Client: What surface does this antibody Fv cover on its target, a bacterial BD-FAE-like domain-containing protein?

Consultant: It covers a helical stretch, the strands beside it and nearby loops, with charged, polar and hydrophobic side chains intermixed. All the structures and effects here are computed from predicted interfaces, not measured.

Client: The target sequence is: MSYDIKVEDVEYIRHAGAPLLARLYRPQGTGPFPIMVELHGGAWCRSDRLADKVIHEPLARSGVIVAAPDWRQPPVAPYPASFQDIHYAIRWLKARANDLGSRPDMVGSMGN

The starting heavy and light chains are: VH: EVQLVESGGGLVQPGGSLRLSCAASEFTVSSYAMSWVRQAPGKGLEWVSVIYITGRINYADSVKGRFTISRDNSKNTLYLQMNSLRAEDTGVYYCARSYLMRFDYWGQGTLVTVSS VL: DIQMTQSPSSLSASVGDRVTITCQASQDVVDDVNWYQQKPGKAPKLLIFDASMLHTGVPSRFSASGSGTDFTFTISSLQPEDIATYYCHQSYSESYTFGQGTRLEIK

Numbering is sequential along each chain. What happens with heavy Ser98 to Thr and heavy Leu100 to Phe?

Consultant: Predicted binding is much weaker. In CDR-H3, heavy Ser98 hydrogen-bonds to target Asp99, while heavy Leu100 nestles against target Val10, Trp92, Arg96 and Leu100. Either larger side chain may crowd its site, but the variant cannot be placed reliably. The starting design remains the parent sequence, the best so far, on which each step builds.

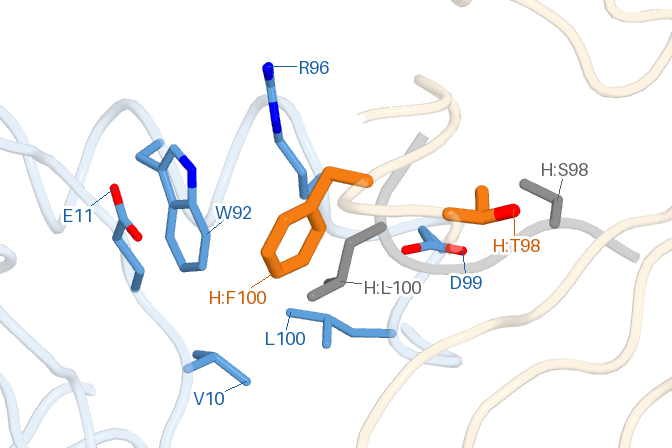
Heavy Leu100 to Phe and Ser98 to Thr are shown near target Val10, Trp92, Arg96 and Asp99, with old side chains gray, new ones orange and target residues blue. The close-ups each come from a single predicted structure, whose polar contacts are dashed; only those that persist from model to model count as bonds in the text.

Client: What about heavy Tyr32 to Met with heavy Thr54 to Phe?

Consultant: This variant is predicted to bind far worse, and its position on the target is uncertain. Heavy Tyr32 only grazes target Lys6, whereas heavy Thr54 in CDR-H2 rests on target Pro32 and Gly101. A phenyl ring might fit those loops poorly, though either substitution could be responsible.

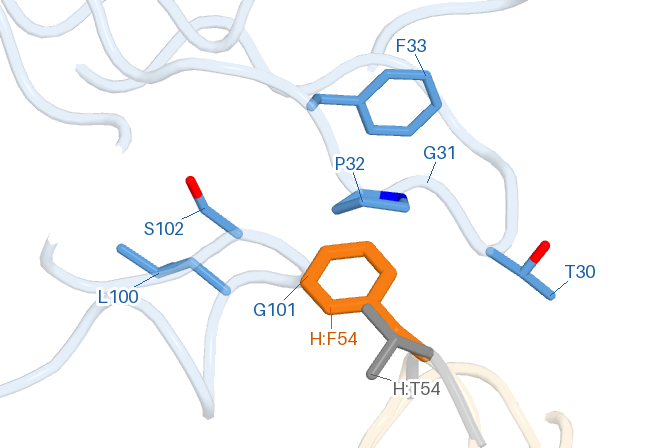
Heavy Thr54 to Phe is overlaid on the parent pose beside target Pro32 and Gly101.

Client: And heavy Arg102 to Met with light Val30 to Tyr?

Consultant: The pair makes predicted binding much stronger. Heavy Arg102 sits near the like charge of target Arg96; the neutral Met just brushes target Asp99. Light Val30 in CDR-L1 has no stable contact, but Tyr lies against target Arg91, and aromatic rings generally pair well with arginine. Light Asp32 also gains a salt bridge to that arginine, and heavy Met101 gains packing on target Asn98 and Asp99. The credit cannot be divided, and both substitutions enter the parent sequence.

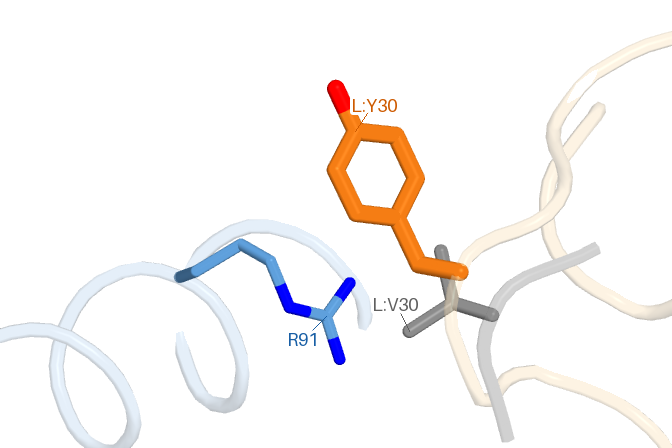
Light Val30 to Tyr is shown with target Arg91.

Client: How does heavy Arg56 to Leu fare alongside heavy Met102 to Tyr?

Consultant: It is predicted to bind worse. Heavy Arg56 hydrogen-bonds to target Asn98, despite lying near target Arg103; Leu scarcely reaches either. Heavy Tyr102 finds no lasting contact, and heavy Met101 loses its packing on target Asn98. A looser hold on that asparagine may be the cost.

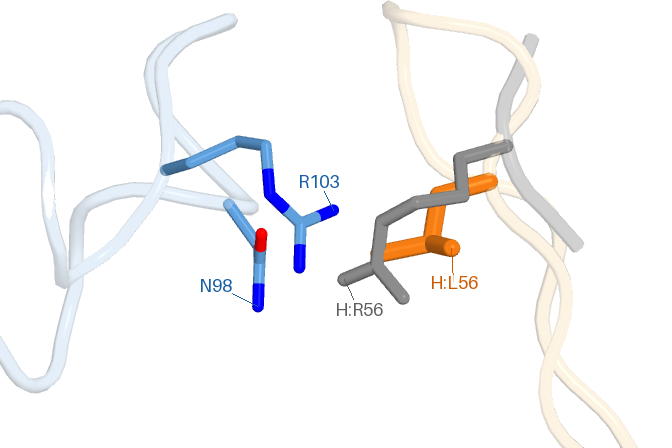
Heavy Arg56 to Leu is shown with target Asn98 and Arg103.

Client: What does heavy Tyr99 to Leu do alone?

Consultant: Predicted binding becomes far weaker, with no dependable pose. This CDR-H3 tyrosine both packs against target Glu8 and hydrogen-bonds to it. Leu has neither ring nor hydroxyl, so it probably makes a poor partner for the acidic strand residue.

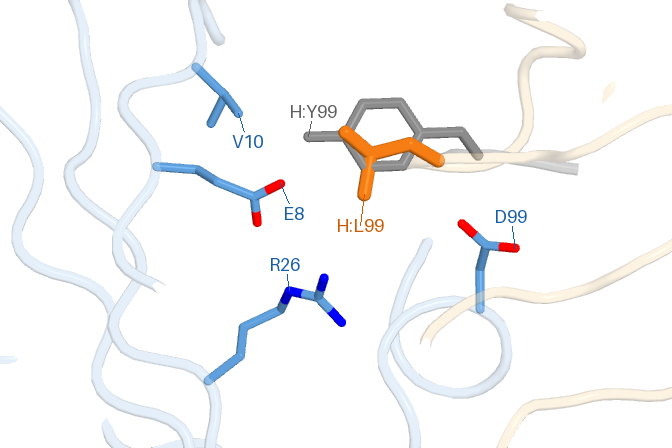
Heavy Tyr99 to Leu is shown near target Glu8, Val10 and Arg26.

Client: And heavy Met101 to Thr?

Consultant: That design is predicted to bind better, and it becomes the parent sequence. Heavy Met101 packs against target Arg96, Asn98 and Asp99. Thr retains the packing only on target Arg96, along with the backbone hydrogen bond to target Asp99. The contacts do not explain the gain; perhaps a shorter, less flexible side chain suits the loop.

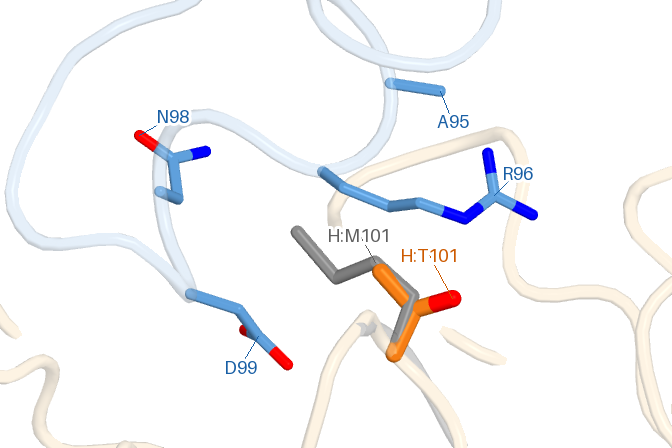
Heavy Met101 to Thr is shown with target Arg96, Asn98 and Asp99.

Client: Suppose a step combines heavy Ile53 to Val with light Tyr30 to Gln, Asp50 to Tyr and Met53 to Asn?

Consultant: Predicted binding is much weaker, and no trustworthy arrangement emerges. Heavy Ile53 normally covers target Thr30, Leu100 and Gly101, and light Tyr30 meets target Arg91. In CDR-L2, light Asp50 hydrogen-bonds to target Trp92 and forms a salt bridge with target Arg96, while light Met53 lies along target Glu11, Ile13 and Arg14. So many contacts are disturbed that no single substitution can be blamed.

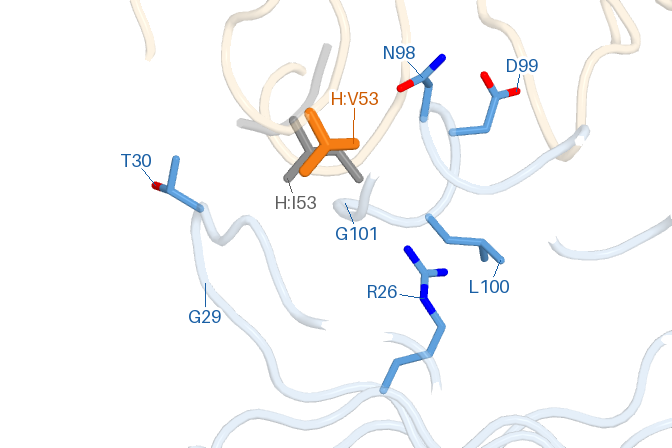
Heavy Ile53 to Val is shown near target Thr30, Leu100 and Gly101.

Client: What about heavy Thr54 to His with light Tyr30 to Arg, Asp50 to Lys and Tyr92 to Gln?

Consultant: The combination is predicted to bind far worse. Heavy His54 keeps the threonine's packing and adds hydrogen bonds to target Asn98 and the backbone of target Ser102. Light Lys50 packs on target Tyr12 and Trp92 and bonds to the former's backbone, but the salt bridge to target Arg96 is gone.

Light Arg30 puts a like charge beside target Arg91, which loses its bridge to light Asp32 and its faint contact with light position 92. Heavy Arg56 also releases target Asn98. Positive charge facing an arginine-bearing helix plausibly outweighs the new bonds.

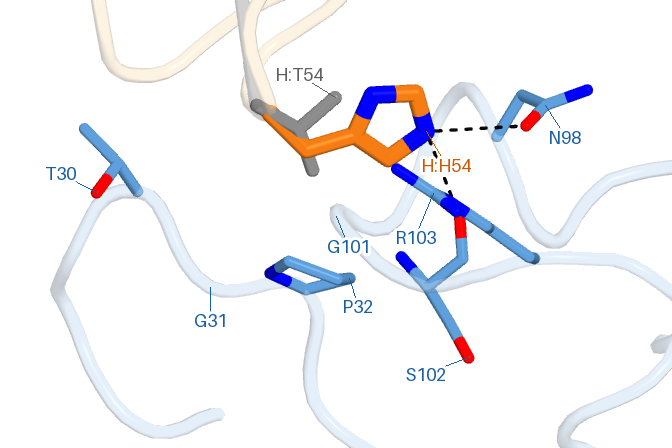
Heavy Thr54 to His is shown with target Pro32, Asn98, Gly101 and Ser102.

Client: What happens with just light Asp32 to Tyr?

Consultant: Predicted binding is weaker. The aspartate forms salt bridges with target Arg91 and Arg96, whereas Tyr packs against target Ala95 and Arg96. This lone substitution suggests that the ring's packing cannot replace a negative charge between the arginines.

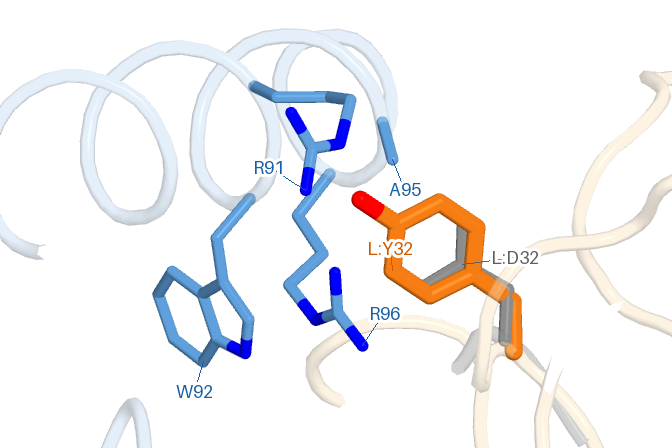
Light Asp32 to Tyr is shown with target Arg91, Ala95 and Arg96.

Client: And heavy Ala33 to Leu with heavy Ile53 to Tyr?

Consultant: Together they are predicted to bind much worse, leaving the pose unresolved. Heavy Ala33 lies at the edge of contact with target Asp99, and heavy Ile53 already fits against target Thr30, Leu100 and Gly101. Both replacements add bulk, so crowding is a reasonable guess.

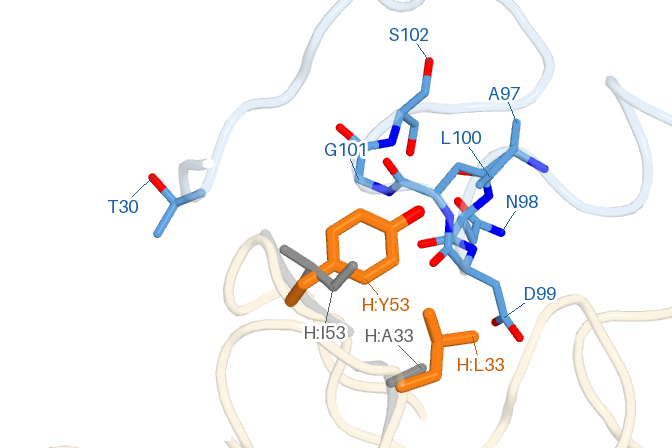
Heavy Ile53 to Tyr and Ala33 to Leu are overlaid on the parent pose near target Thr30, Asp99, Leu100 and Gly101.

Client: How about heavy Tyr52 to Ser, Arg56 to Asp and Leu100 to Ile, plus light Asp31 to Tyr?

Consultant: Predicted binding turns far weaker, without a credible pose. Heavy Tyr52 and Arg56 both engage target Asn98, and light Asp31 hydrogen-bonds to target Tyr88. Ile branches closer to the backbone than heavy Leu100, so it may fit differently by target Val10 and Trp92. Any of these changes could contribute.

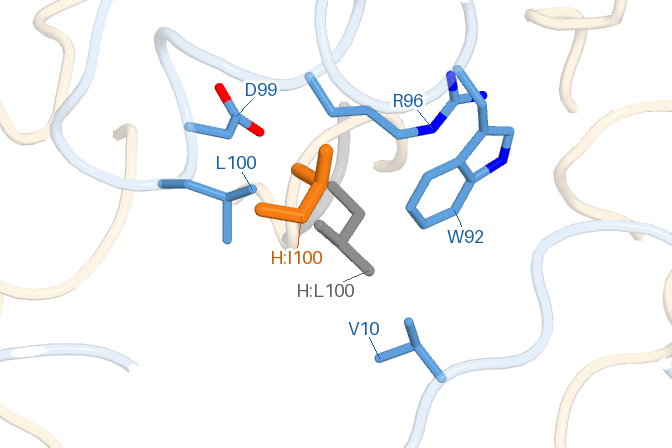
Heavy Leu100 to Ile is overlaid on the parent pose near target Val10, Trp92, Arg96 and Leu100.

Client: What about heavy Ser98 to Phe by itself?

Consultant: It is predicted to bind far worse, with no reliable placement. Phe cannot supply the serine's hydrogen bond to target Asp99 and needs much more room. The earlier Thr variant, though paired with another substitution, also fits the idea that this site needs something both small and polar.

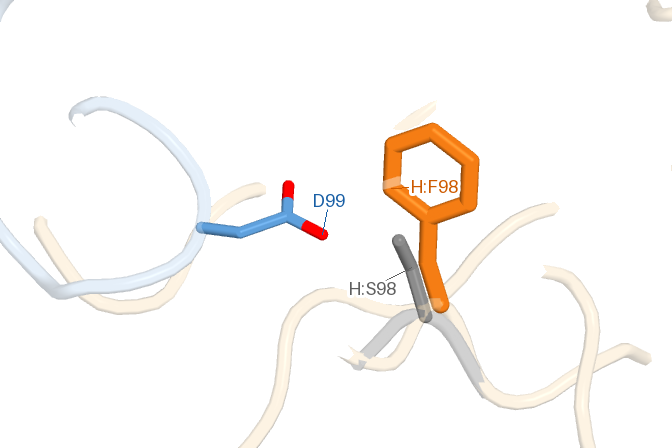
Heavy Ser98 to Phe is overlaid on the parent pose beside target Asp99.

Client: And light Asp31 to Val with light Glu94 to Tyr?

Consultant: These give weaker predicted binding. Light Asp31 packs and hydrogen-bonds with target Tyr88, which Val hardly reaches. Light Glu94 in CDR-L3 hydrogen-bonds to target Asn98, while Tyr finds no consistent partner. Losing either polar contact could account for the decline.

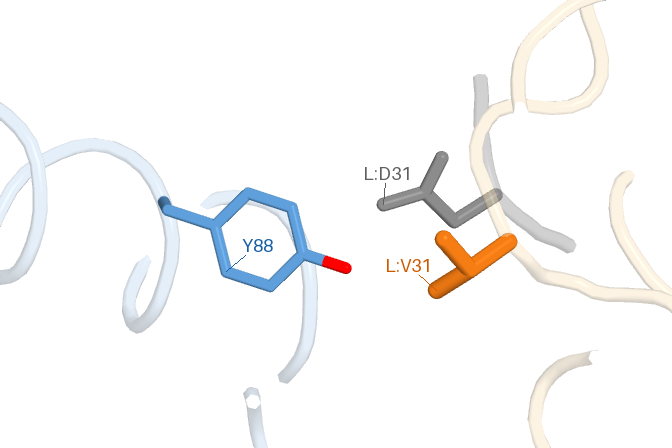
Light Asp31 to Val is shown with target Tyr88.

Client: What follows from heavy Arg56 to Asp with light Asp31 to Asn, Asp32 to Tyr and Asp50 to Met?

Consultant: Predicted binding is much weaker, and the pose is in doubt. The light chain gives up the acids facing target Tyr88, Arg91, Trp92 and Arg96, while the heavy chain loses the arginine that bonds to target Asn98. Light Tyr32 is unfavorable alone, and the other changes probably compound that.

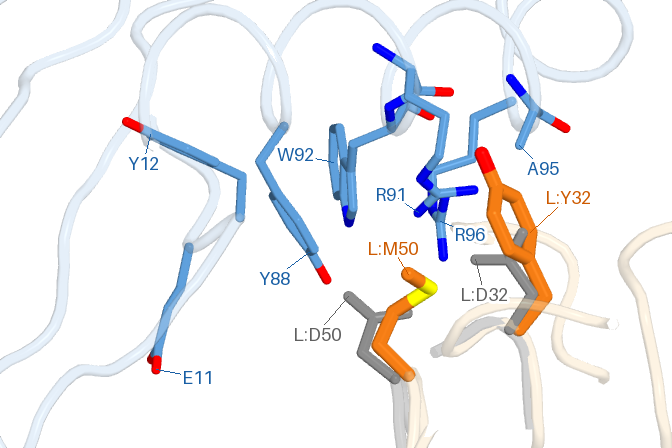
Light Asp32 to Tyr and Asp50 to Met are overlaid on the parent pose near target Arg91, Trp92 and Arg96.

Client: What about heavy Tyr52 to Ala and heavy Thr54 to Ala?

Consultant: This variant is predicted to bind much worse and has no convincing pose. Heavy Tyr52 leans on target Asn98, and heavy Thr54 on target Pro32 and Gly101. Trimming both likely leaves CDR-H2 too little surface against the loops and the helix end.

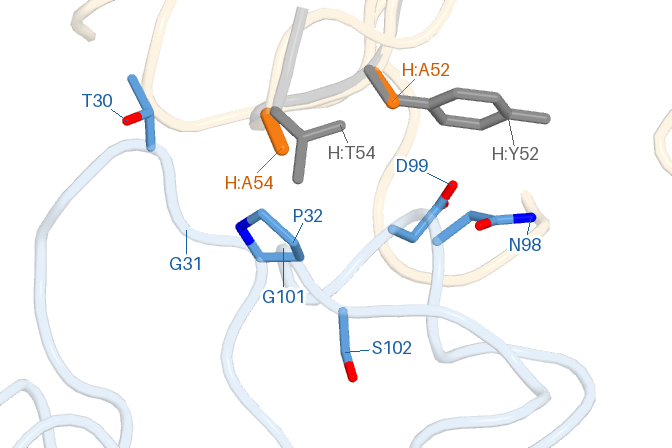
Heavy Thr54 to Ala and Tyr52 to Ala are overlaid on the parent pose near target Pro32, Asn98 and Gly101.

Client: And heavy Met102 to Arg with light Asp50 to Ser, Met53 to Leu and Ser95 to Arg?

Consultant: Predicted binding is stronger, so all four carry forward. Light Ser50 keeps the hydrogen bond to target Trp92 and replaces the salt bridge to target Arg96 with a hydrogen bond. Light Leu53 still packs on target Glu11 and Ile13, trading target Arg14 for Tyr12. Heavy Leu100 gains a backbone hydrogen bond to target Arg96.

Heavy position 102 goes from no stable contact to grazing target Trp92, and light position 95 has no steady partner either way. A closer CDR-L2 fit may explain the gain, though no substitution is isolated. Arginine's return also cautions against crediting its earlier removal.

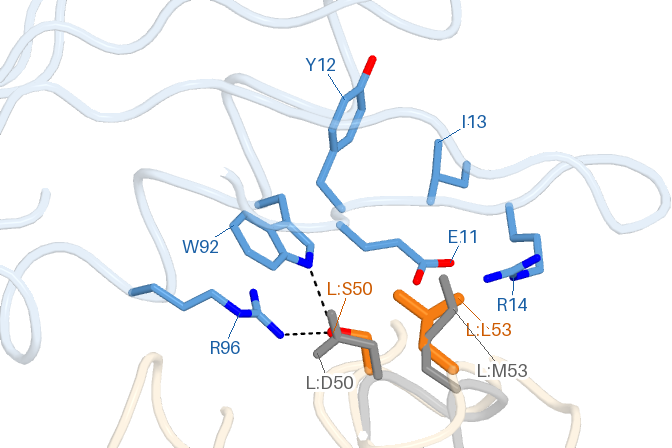
Light Met53 to Leu and Asp50 to Ser are shown with target Glu11, Tyr12, Ile13, Trp92 and Arg96.

Client: Which design is best overall?

Consultant: That one, which is predicted to bind far better than the start, with a confidently modelled interface. It differs by heavy Thr101 and light Tyr30, Ser50, Leu53 and Arg95.

Its sequences are: VH: EVQLVESGGGLVQPGGSLRLSCAASEFTVSSYAMSWVRQAPGKGLEWVSVIYITGRINYADSVKGRFTISRDNSKNTLYLQMNSLRAEDTGVYYCARSYLTRFDYWGQGTLVTVSS VL: DIQMTQSPSSLSASVGDRVTITCQASQDVYDDVNWYQQKPGKAPKLLIFSASLLHTGVPSRFSASGSGTDFTFTISSLQPEDIATYYCHQSYSERYTFGQGTRLEIK

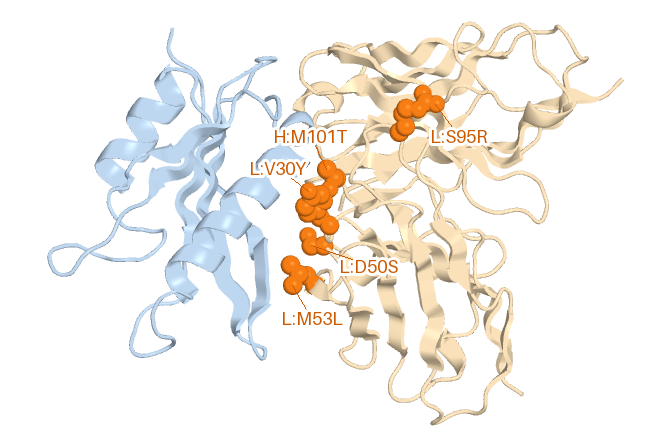
The whole final complex shows the target in pale blue and the binder in pale orange, with side chains that differ from the start as orange spheres.

Client: So what does this target want from a binder?

Consultant: Single substitutions give the clearest evidence. The predictions favor a small hydroxyl at heavy 98 for target Asp99, tyrosine at heavy 99 for target Glu8, threonine over methionine at heavy 101, and an acid at light 32 for target Arg91 and Arg96.

Combined steps point more tentatively to leucine at heavy 100 and light 53 for packing, an aromatic ring at light 30, and a small hydrogen-bonding residue at light 50. They also favor keeping heavy Tyr52, Ile53 and Thr54 against the loops and helix end, with heavy Arg56 and light Asp31 and Glu94 as polar partners. They argue against positive charge at light 30 and 50, extra bulk near target Asp99, and trading established hydrogen bonds or salt bridges for hydrophobic surface.